# Substitutions in a minibinder against molybdenum cofactor guanylyltransferase

The target was a gammaproteobacterial molybdenum cofactor guanylyltransferase, an enzyme that attaches a guanine nucleotide to the molybdenum cofactor.

Target sequence: MHDIDAIVLAGGRGRRMQGKDKGLTAFQSKPLIAHVLDRISPQVDSIVISANRHLTDYLDFGYKVITDNRPDFQGPLAGIEACATHCKAEFTLIVSCDTPLLPLNLAEKLKTTLKEQQCTASFADDGERQHYLCALVKTSSLSSVCGYLNGNQRSVKGWLTLLDARTTRFADSADAFRNINQASDT

Starting minibinder, 65 residues: MDEIEKAFEAMNELLRMMIREFEPFMENPKAKKMLRLLLELFVEVQKARRAYRRWRYRKGGGGFQ

The two are predicted to dock like this:
């Protein structure tokens, strides 16, 4: 129906965050990632979760869980690379697990930018911040991640720049793209 | 719970246990391969369980009651 598959990045294995996954911490009575999944599931045809820890906890949300191919956690692009072979639709939505209030028209607006500007990638701009992990790409572009990482580059912004990604403005939506900090929410 | 549901529940718990036990060894290539197979199998078991529940629901008069 949508011609969009989604990758949800469940969070990095940052060395200072051992034993705690941000996506599994509570926000408004359920895990952060559960909010993200609820917001994007009506907008896409399928979802895969990129995770390298707490695998059974992520499996409980009912979606495929894909671990990185590369050792030693090499950033979110490694997760995107591992999920690429599971993305078959023309477009792939890429979101992080820490934006629980995403707009219900996120994928549609991003897709409109790709079509109107004839570009292969777009990411959200809420008027205050650019959200490189709220992005839609042509699925064929995912094949470039492997070469990018092999060239010792890790930046999502850098990868999207290589794709000549364009912004999609979500006016009056800064709250929808708010990253949740668990310390400020207690 | 009928016997088939009990079997699905037992498979679910076994797969969860195995995934937890292999997770710390993810950097070992054989363990990583095993872990990926277990994750895939877990998904297929859940699909089979949902299909069984739909079949059972239809046999029981399927929501027209």
């Amino acid at each position: 129906m949508h011609d969009i598959d989604a990758i949800v990045l469940a969070g990095g294995r940052g060395r200072r965050m051992q034993g705690k996954d941000k996506g599994l911490t509570a926000f408004q009575s359920k895990p952060l990632i559960a909010h993200v999944l609820d917001r994007i599931s009506p907008q896409v045809d399928s979802i895969v979760i990129s995770a390298n820890r707490h695998l059974t906890d992520y499996l409980d949300f009912g979606y495929k869980v894909i671990t990185d191919n590369r050792p030693d956690f090499q950033g979110p692009l490694a997760g995107i690379e591992a999920c690429a072979t599971h993305c078959k639709a023309e477009f792939t939505l890429i979101v992080s697990c820490d934006t629980p209030l995403l707009p219900l028209n996120l994928a549609e607006k991003l897709k409109t930018t790709l079509k109107e500007q004839q570009c292969t990638a777009s990411f959200a701009d809420d008027g205050e911040r650019q959200h490189y992990l709220c992005a839609l790409v042509k699925t064929s572009s995912l094949s470039s991640v492997c070469g990018y990482l092999n060239g010792n580059q890790r930046s999502v912004k850098g990868w999207l720049t290589l794709l000549d990604a364009r912004t999609t403005r979500f006016a009056d939506s800064a709250d929808a793209f708010r990253n949740i900090n668990q310390a400020s929410d207690t | 719970m009928d016997e088939i549901e009990k079997a699905f529940e037992a498979m679910n718990e076994l797969l969860r246990m195995m995934i937890r036990e292999f997770e710390p060894f993810m950097e070992n290539p054989k363990a990583k391969k095993m872990l990926r197979l277990l994750l895939e199998l877990f998904v297929e078991v859940q699909k089979a369980r949902r299909a069984y529940r739909r079949w059972r629901y239809r046999k029981g008069g399927g929501g027209f009651q």

The site ran from N52 to D72 of the target, covering a short helix and its flanking loops. Binder helix 1 lay against target R53 to T56 and D60, the connecting loop reached target N52, P71 and D72, and helix 2 crossed target L55, L59 and the stretch from K64 to N69.

All structures and binding effects here were computed rather than measured. Each variant was made from, and compared with, the current lead, initially the starting design.

## 1. E27→D and L39→F

Consider E27→D with L39→F: predicted affinity fell far below that of the starting design. In the binder loop, E27 had rested against target P71 and hydrogen-bonded to the D72 backbone, while L39 on helix 2 sat among target L55, L59 and V65. The variant could not be placed reliably, leaving no new contacts to interpret.

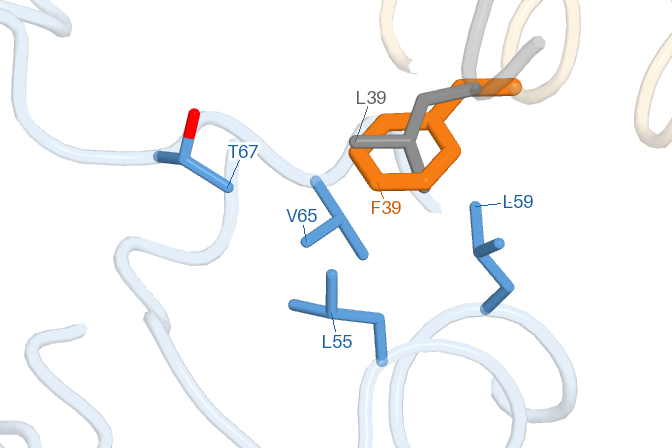
Binder L39→F near target L55, L59, V65 and T67, with the old side chain gray, the new one orange and target residues blue. Throughout, dashed lines are the polar contacts of just the one model drawn; some don't hold up in repeat predictions, and the text doesn't count them.

## 2. I19→V and E23→A

Predicted binding with I19→V and E23→A worsened sharply. On helix 1, I19 had covered target L55 and T56, and E23 had hydrogen-bonded to the backbone of target H54 and L55. No trustworthy complex emerged. Alanine cannot make those side-chain bonds and valine has less reach, so either could have contributed.

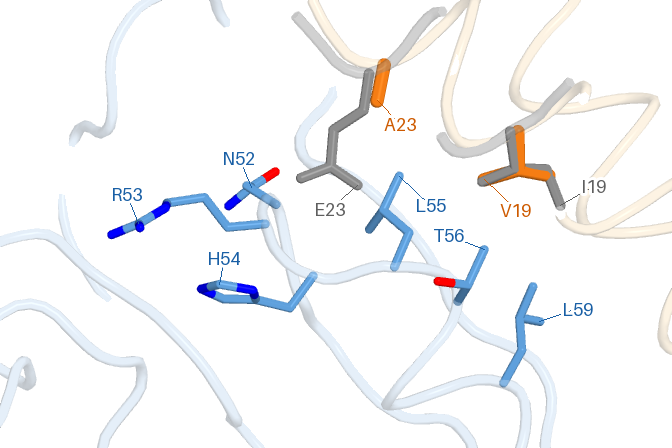
Binder I19→V and E23→A beside target R53, H54, L55 and T56.

## 3. R36→S and V43→I

For R36→S with V43→I, the computed result was roughly parity with the current lead. On helix 2, R36 had hydrogen-bonded to target T67, D68 and N69, whereas serine only grazed T67. Isoleucine met target K64 as valine had. The arginine's bonds seemed dispensable, perhaps offset by a new one from binder K32 to target T67. The starting design stayed.

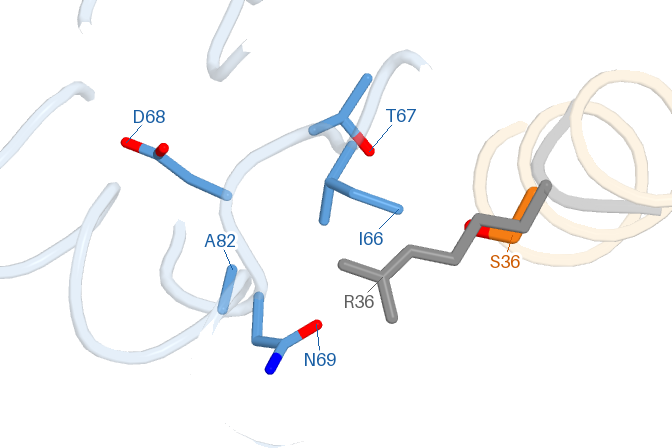
Binder R36→S near target T67, D68 and N69.

## 4. M26→Q and V43→F

The modeled complex suggested that M26→Q with V43→F tightened binding. In the loop, glutamine traded methionine's packing against target N52 and T67 for a hydrogen bond to the N52 backbone. Phenylalanine kept target K64 and extended to Y63. Among other gains, binder E40 formed a salt bridge with target K64. Either substitution could have been responsible, and both were carried forward in the new lead.

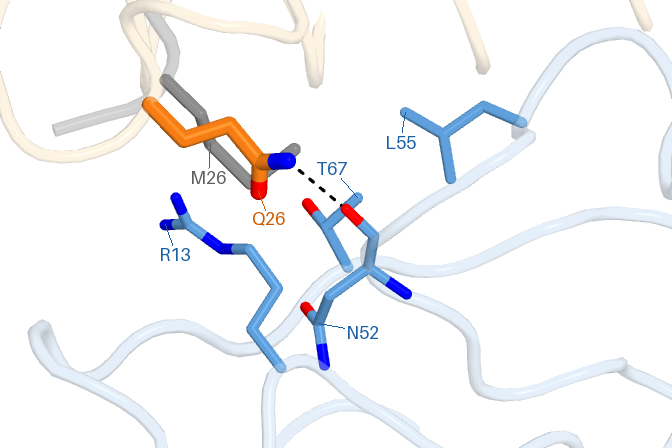
Binder M26→Q among target R13, N52, L55 and T67.

## 5. R16→N and E40→Y

In sum, R16→N with E40→Y was a large predicted setback. On helix 1, asparagine still touched target T56 but lost arginine's bond to its backbone and the salt bridge to target D60. On helix 2, tyrosine gave up the bridge to target K64 and found no lasting partner. Lost charge pairing was a plausible cause.

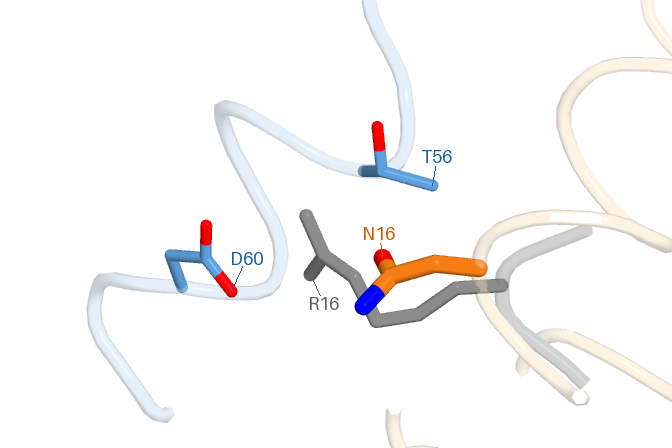
Binder R16→N beside target T56 and D60.

## 6. R36→V and F43→Y

Take R36→V with F43→Y: expected affinity was about that of the current lead. Valine merely brushed target T67, dropping arginine's hydrogen bonds, and binder K32 again picked up T67. Tyrosine stayed against target K64 but lost Y63. Both positions apparently had some latitude, but neither substitution was kept.

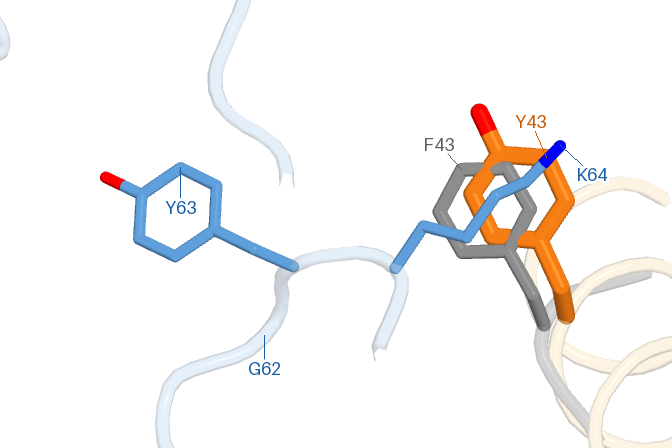
Binder F43→Y next to target G62, Y63 and K64.

## 7. Q26→H and E27→Q

Modeled binding with Q26→H and E27→Q weakened. Histidine lost the bond to the target N52 backbone. Q27 kept the backbone bond to target D72 and removed the repulsion between neighboring carboxylates, but forfeited a salt bridge that E27 made with target R13 in the current lead. The losses may have outweighed that relief.

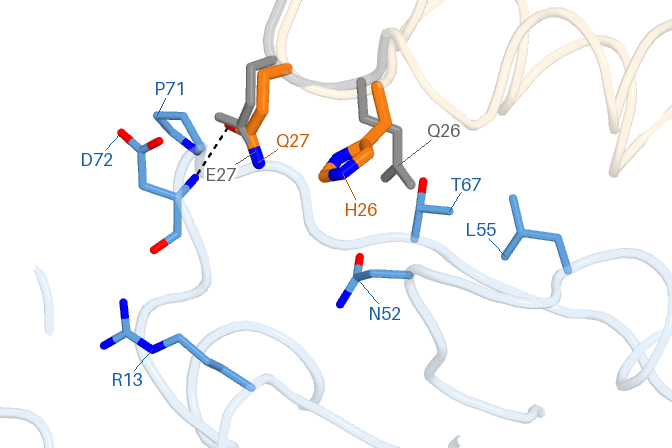
Binder Q26→H and E27→Q with target R13, N52, P71 and D72.

## 8. R20→Y and E27→Y

For R20→Y with E27→Y, the prediction was a loss of binding relative to the current lead. R20 on helix 1 had leaned on target T56, which tyrosine scarcely reached. Y27 held neither target R13 nor D72. The rings seemed poor replacements for flexible, charged side chains at these polar spots.

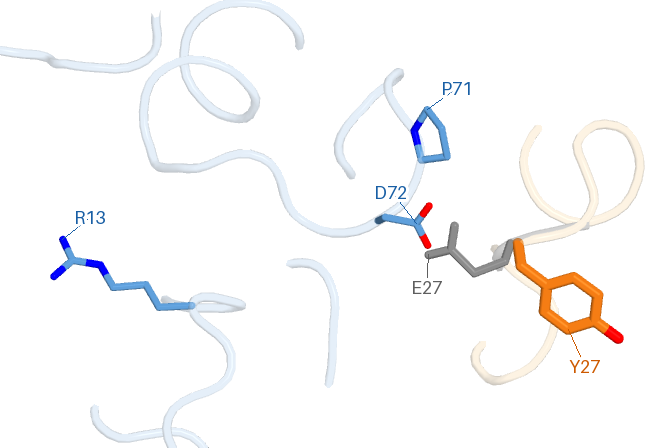
Binder E27→Y near target R13, P71 and D72.

## 9. E27→K and L39→F

The model indicated that E27→K with L39→F loosened binding greatly. Locally both looked reasonable: lysine paired with target D72 in place of R13, and phenylalanine added target V65 to L55 and L59. Elsewhere, however, binder R16, R36 and E40 lost polar bonds to target T56, N69 and K64, respectively. A rigid ring at 39 may have shifted the interface, which would fit variant 1, although E27 changed both times.

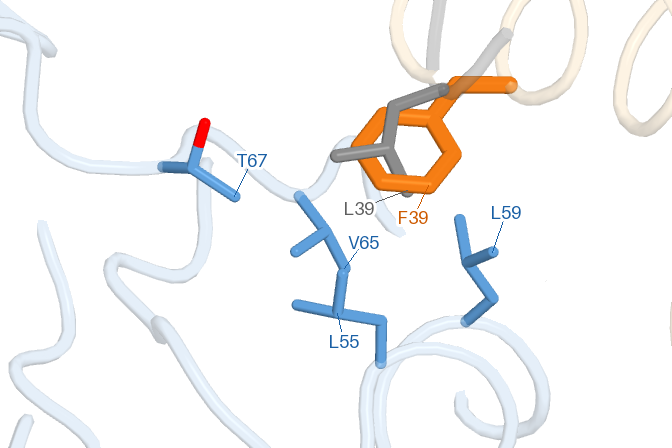
Binder L39→F among target L55, L59, V65 and T67.

## 10. R36→K and L39→M

Overall, R36→K with L39→M was a predicted improvement. Lysine kept the hydrogen bond to target N69 but not the one to the T67 backbone. Where leucine had touched target L55 and L59, methionine also reached V65 and T67, perhaps because an unbranched chain could follow that surface. Farther along helix 2, F43 gained target G62 and Q46 bonded to the target L59 backbone, though helix 1 and the loop shed some contacts. The pair entered the new lead, their separate effects unresolved.

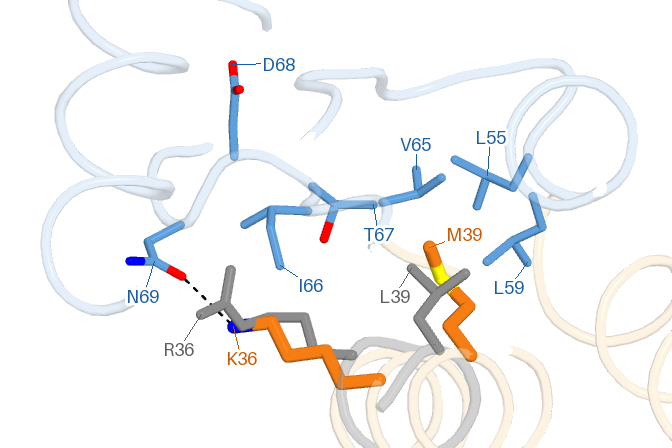
Binder L39→M and R36→K with target L55, L59, V65, T67 and N69.

## 11. M17→I and F64→L

Consider binder M17→I with F64→L: computed affinity was essentially unmoved. Neither position, on helix 1 and in the tail respectively, made persistent contact with the target before or after, which probably explained it. The current lead was retained.

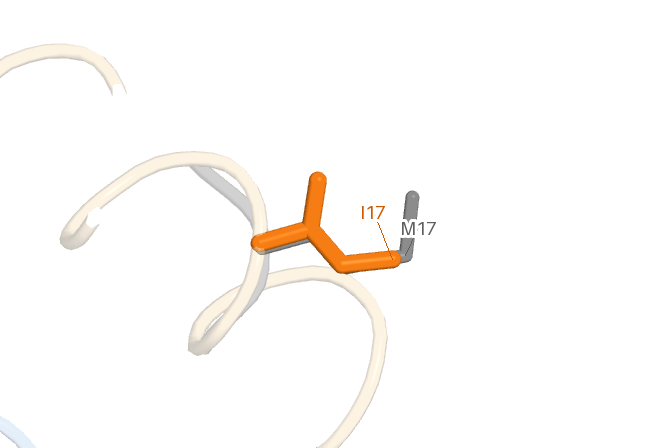
Binder M17→I, with no target residue close enough to draw.

## 12. Q26→K and K36→R

Predicted binding with Q26→K and K36→R held about level. Lysine preserved the bond to the target N52 backbone, suggesting that another long hydrogen-bond donor could serve at 26. Arginine bonded to target T67 and D68 as well as N69, with no evident benefit. Neither was adopted.

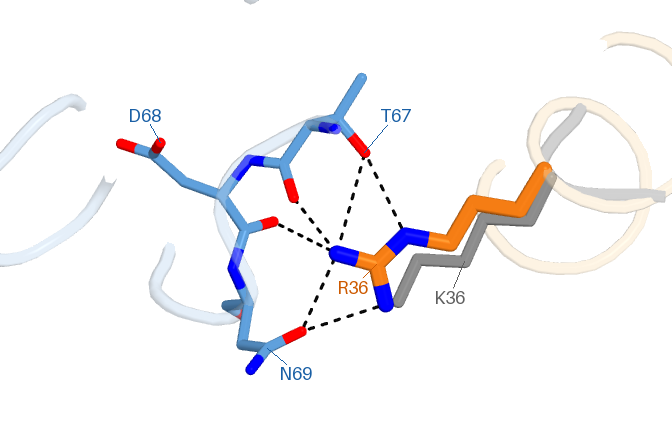
Binder K36→R beside target T67, D68 and N69.

## 13. E23→I and F42→L

For E23→I with F42→L, the computed result was a heavy loss. Isoleucine still touched target L55 but lost R53 and the bonds to the H54 and L55 backbone. Leucine, on helix 2, kept phenylalanine's contact with target L59. As in variant 2, suspicion fell on losing E23, since a carboxylate suits the exposed amides at the start of a helix, but it was never changed alone.

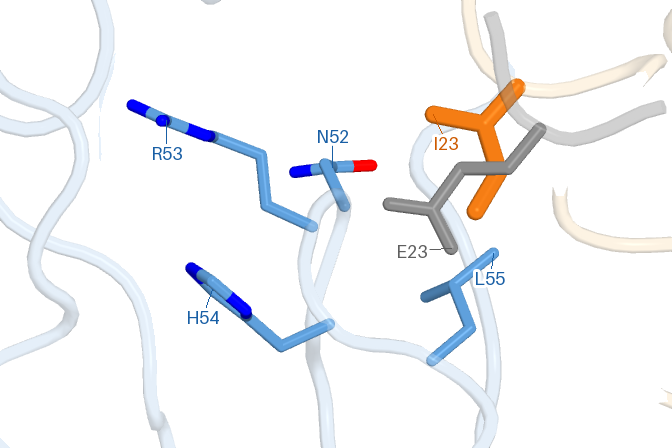
Binder E23→I near target N52, R53, H54 and L55.

## 14. K32→R and F43→I

Modeling suggested that K32→R with F43→I weakened binding. Early in helix 2, arginine kept lysine's bonds to target T67 and D68 and added N69. Isoleucine kept target Y63 and K64 but exchanged G62 for L59. Meanwhile binder M39 lost target V65 and T67, and binder Q46 lost its backbone bond. The ring at 43 may have helped seat the helix.

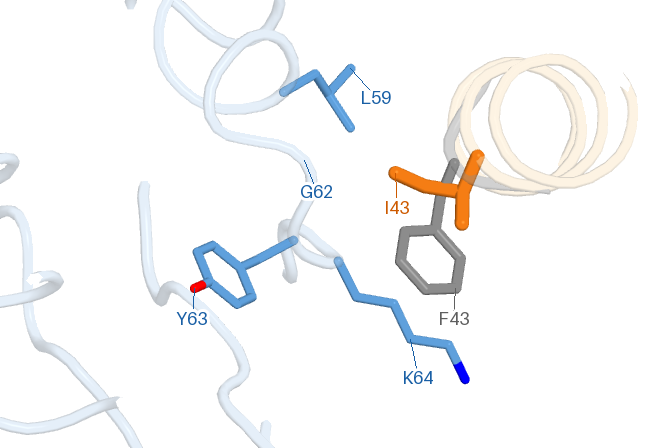
Binder F43→I among target L59, G62, Y63 and K64.

## 15. Q26→A and M39→R

Taken together, Q26→A and M39→R were a severe predicted setback. Alanine let go of target N52. Arginine retained methionine's partners and even bonded to the target V65 backbone, but placing a charge on that greasy patch was probably costly. Binder K32, L35 and K36 also lost contacts.

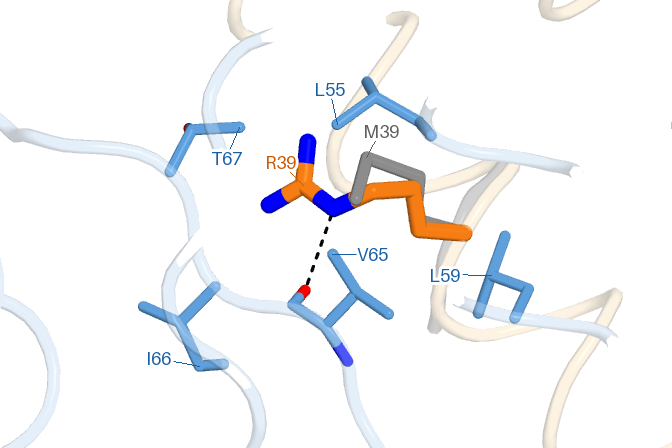
Binder M39→R with target L55, L59, V65 and T67.

## What this target wanted from a binder

The best design was variant 10, carrying M26→Q, R36→K, L39→M and V43→F. It was predicted to bind far better than the start, with a confidently modeled interface.

Final sequence: MDEIEKAFEAMNELLRMMIREFEPFQENPKAKKMLKLLMELFFEVQKARRAYRRWRYRKGGGGFQ

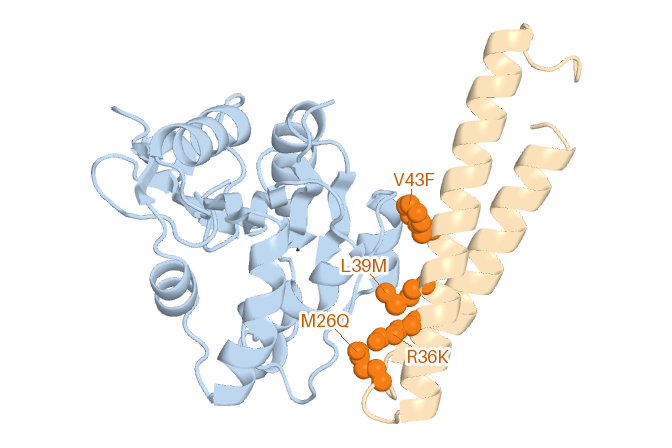
The final complex, with the target pale blue, the binder pale orange and side chains that differ from the start as orange spheres.

Because substitutions came in pairs, preferences at single positions remained inferences. The predictions favored a hydrophobic face on helix 2: L35 and F42 against target L55 and L59, flexible methionine at 39 reaching target V65 and T67, and an aromatic ring at 43 beside target K64. Around it they favored glutamate at 23 for the target H54 and L55 backbone, a long donor such as glutamine or lysine at 26 for target N52, and arginine at 16 opposite target D60. They also favored keeping binder E27 despite nearby target D72, since every variant replacing it fared worse.

Binder position 36 tolerated both small and long side chains, and extra hydrogen bonds there brought no evident gain. The predictions disfavored variants that put phenylalanine or arginine at 39, removed the binder's salt bridges, or gave up the bonds from 23 and 26 to the target backbone.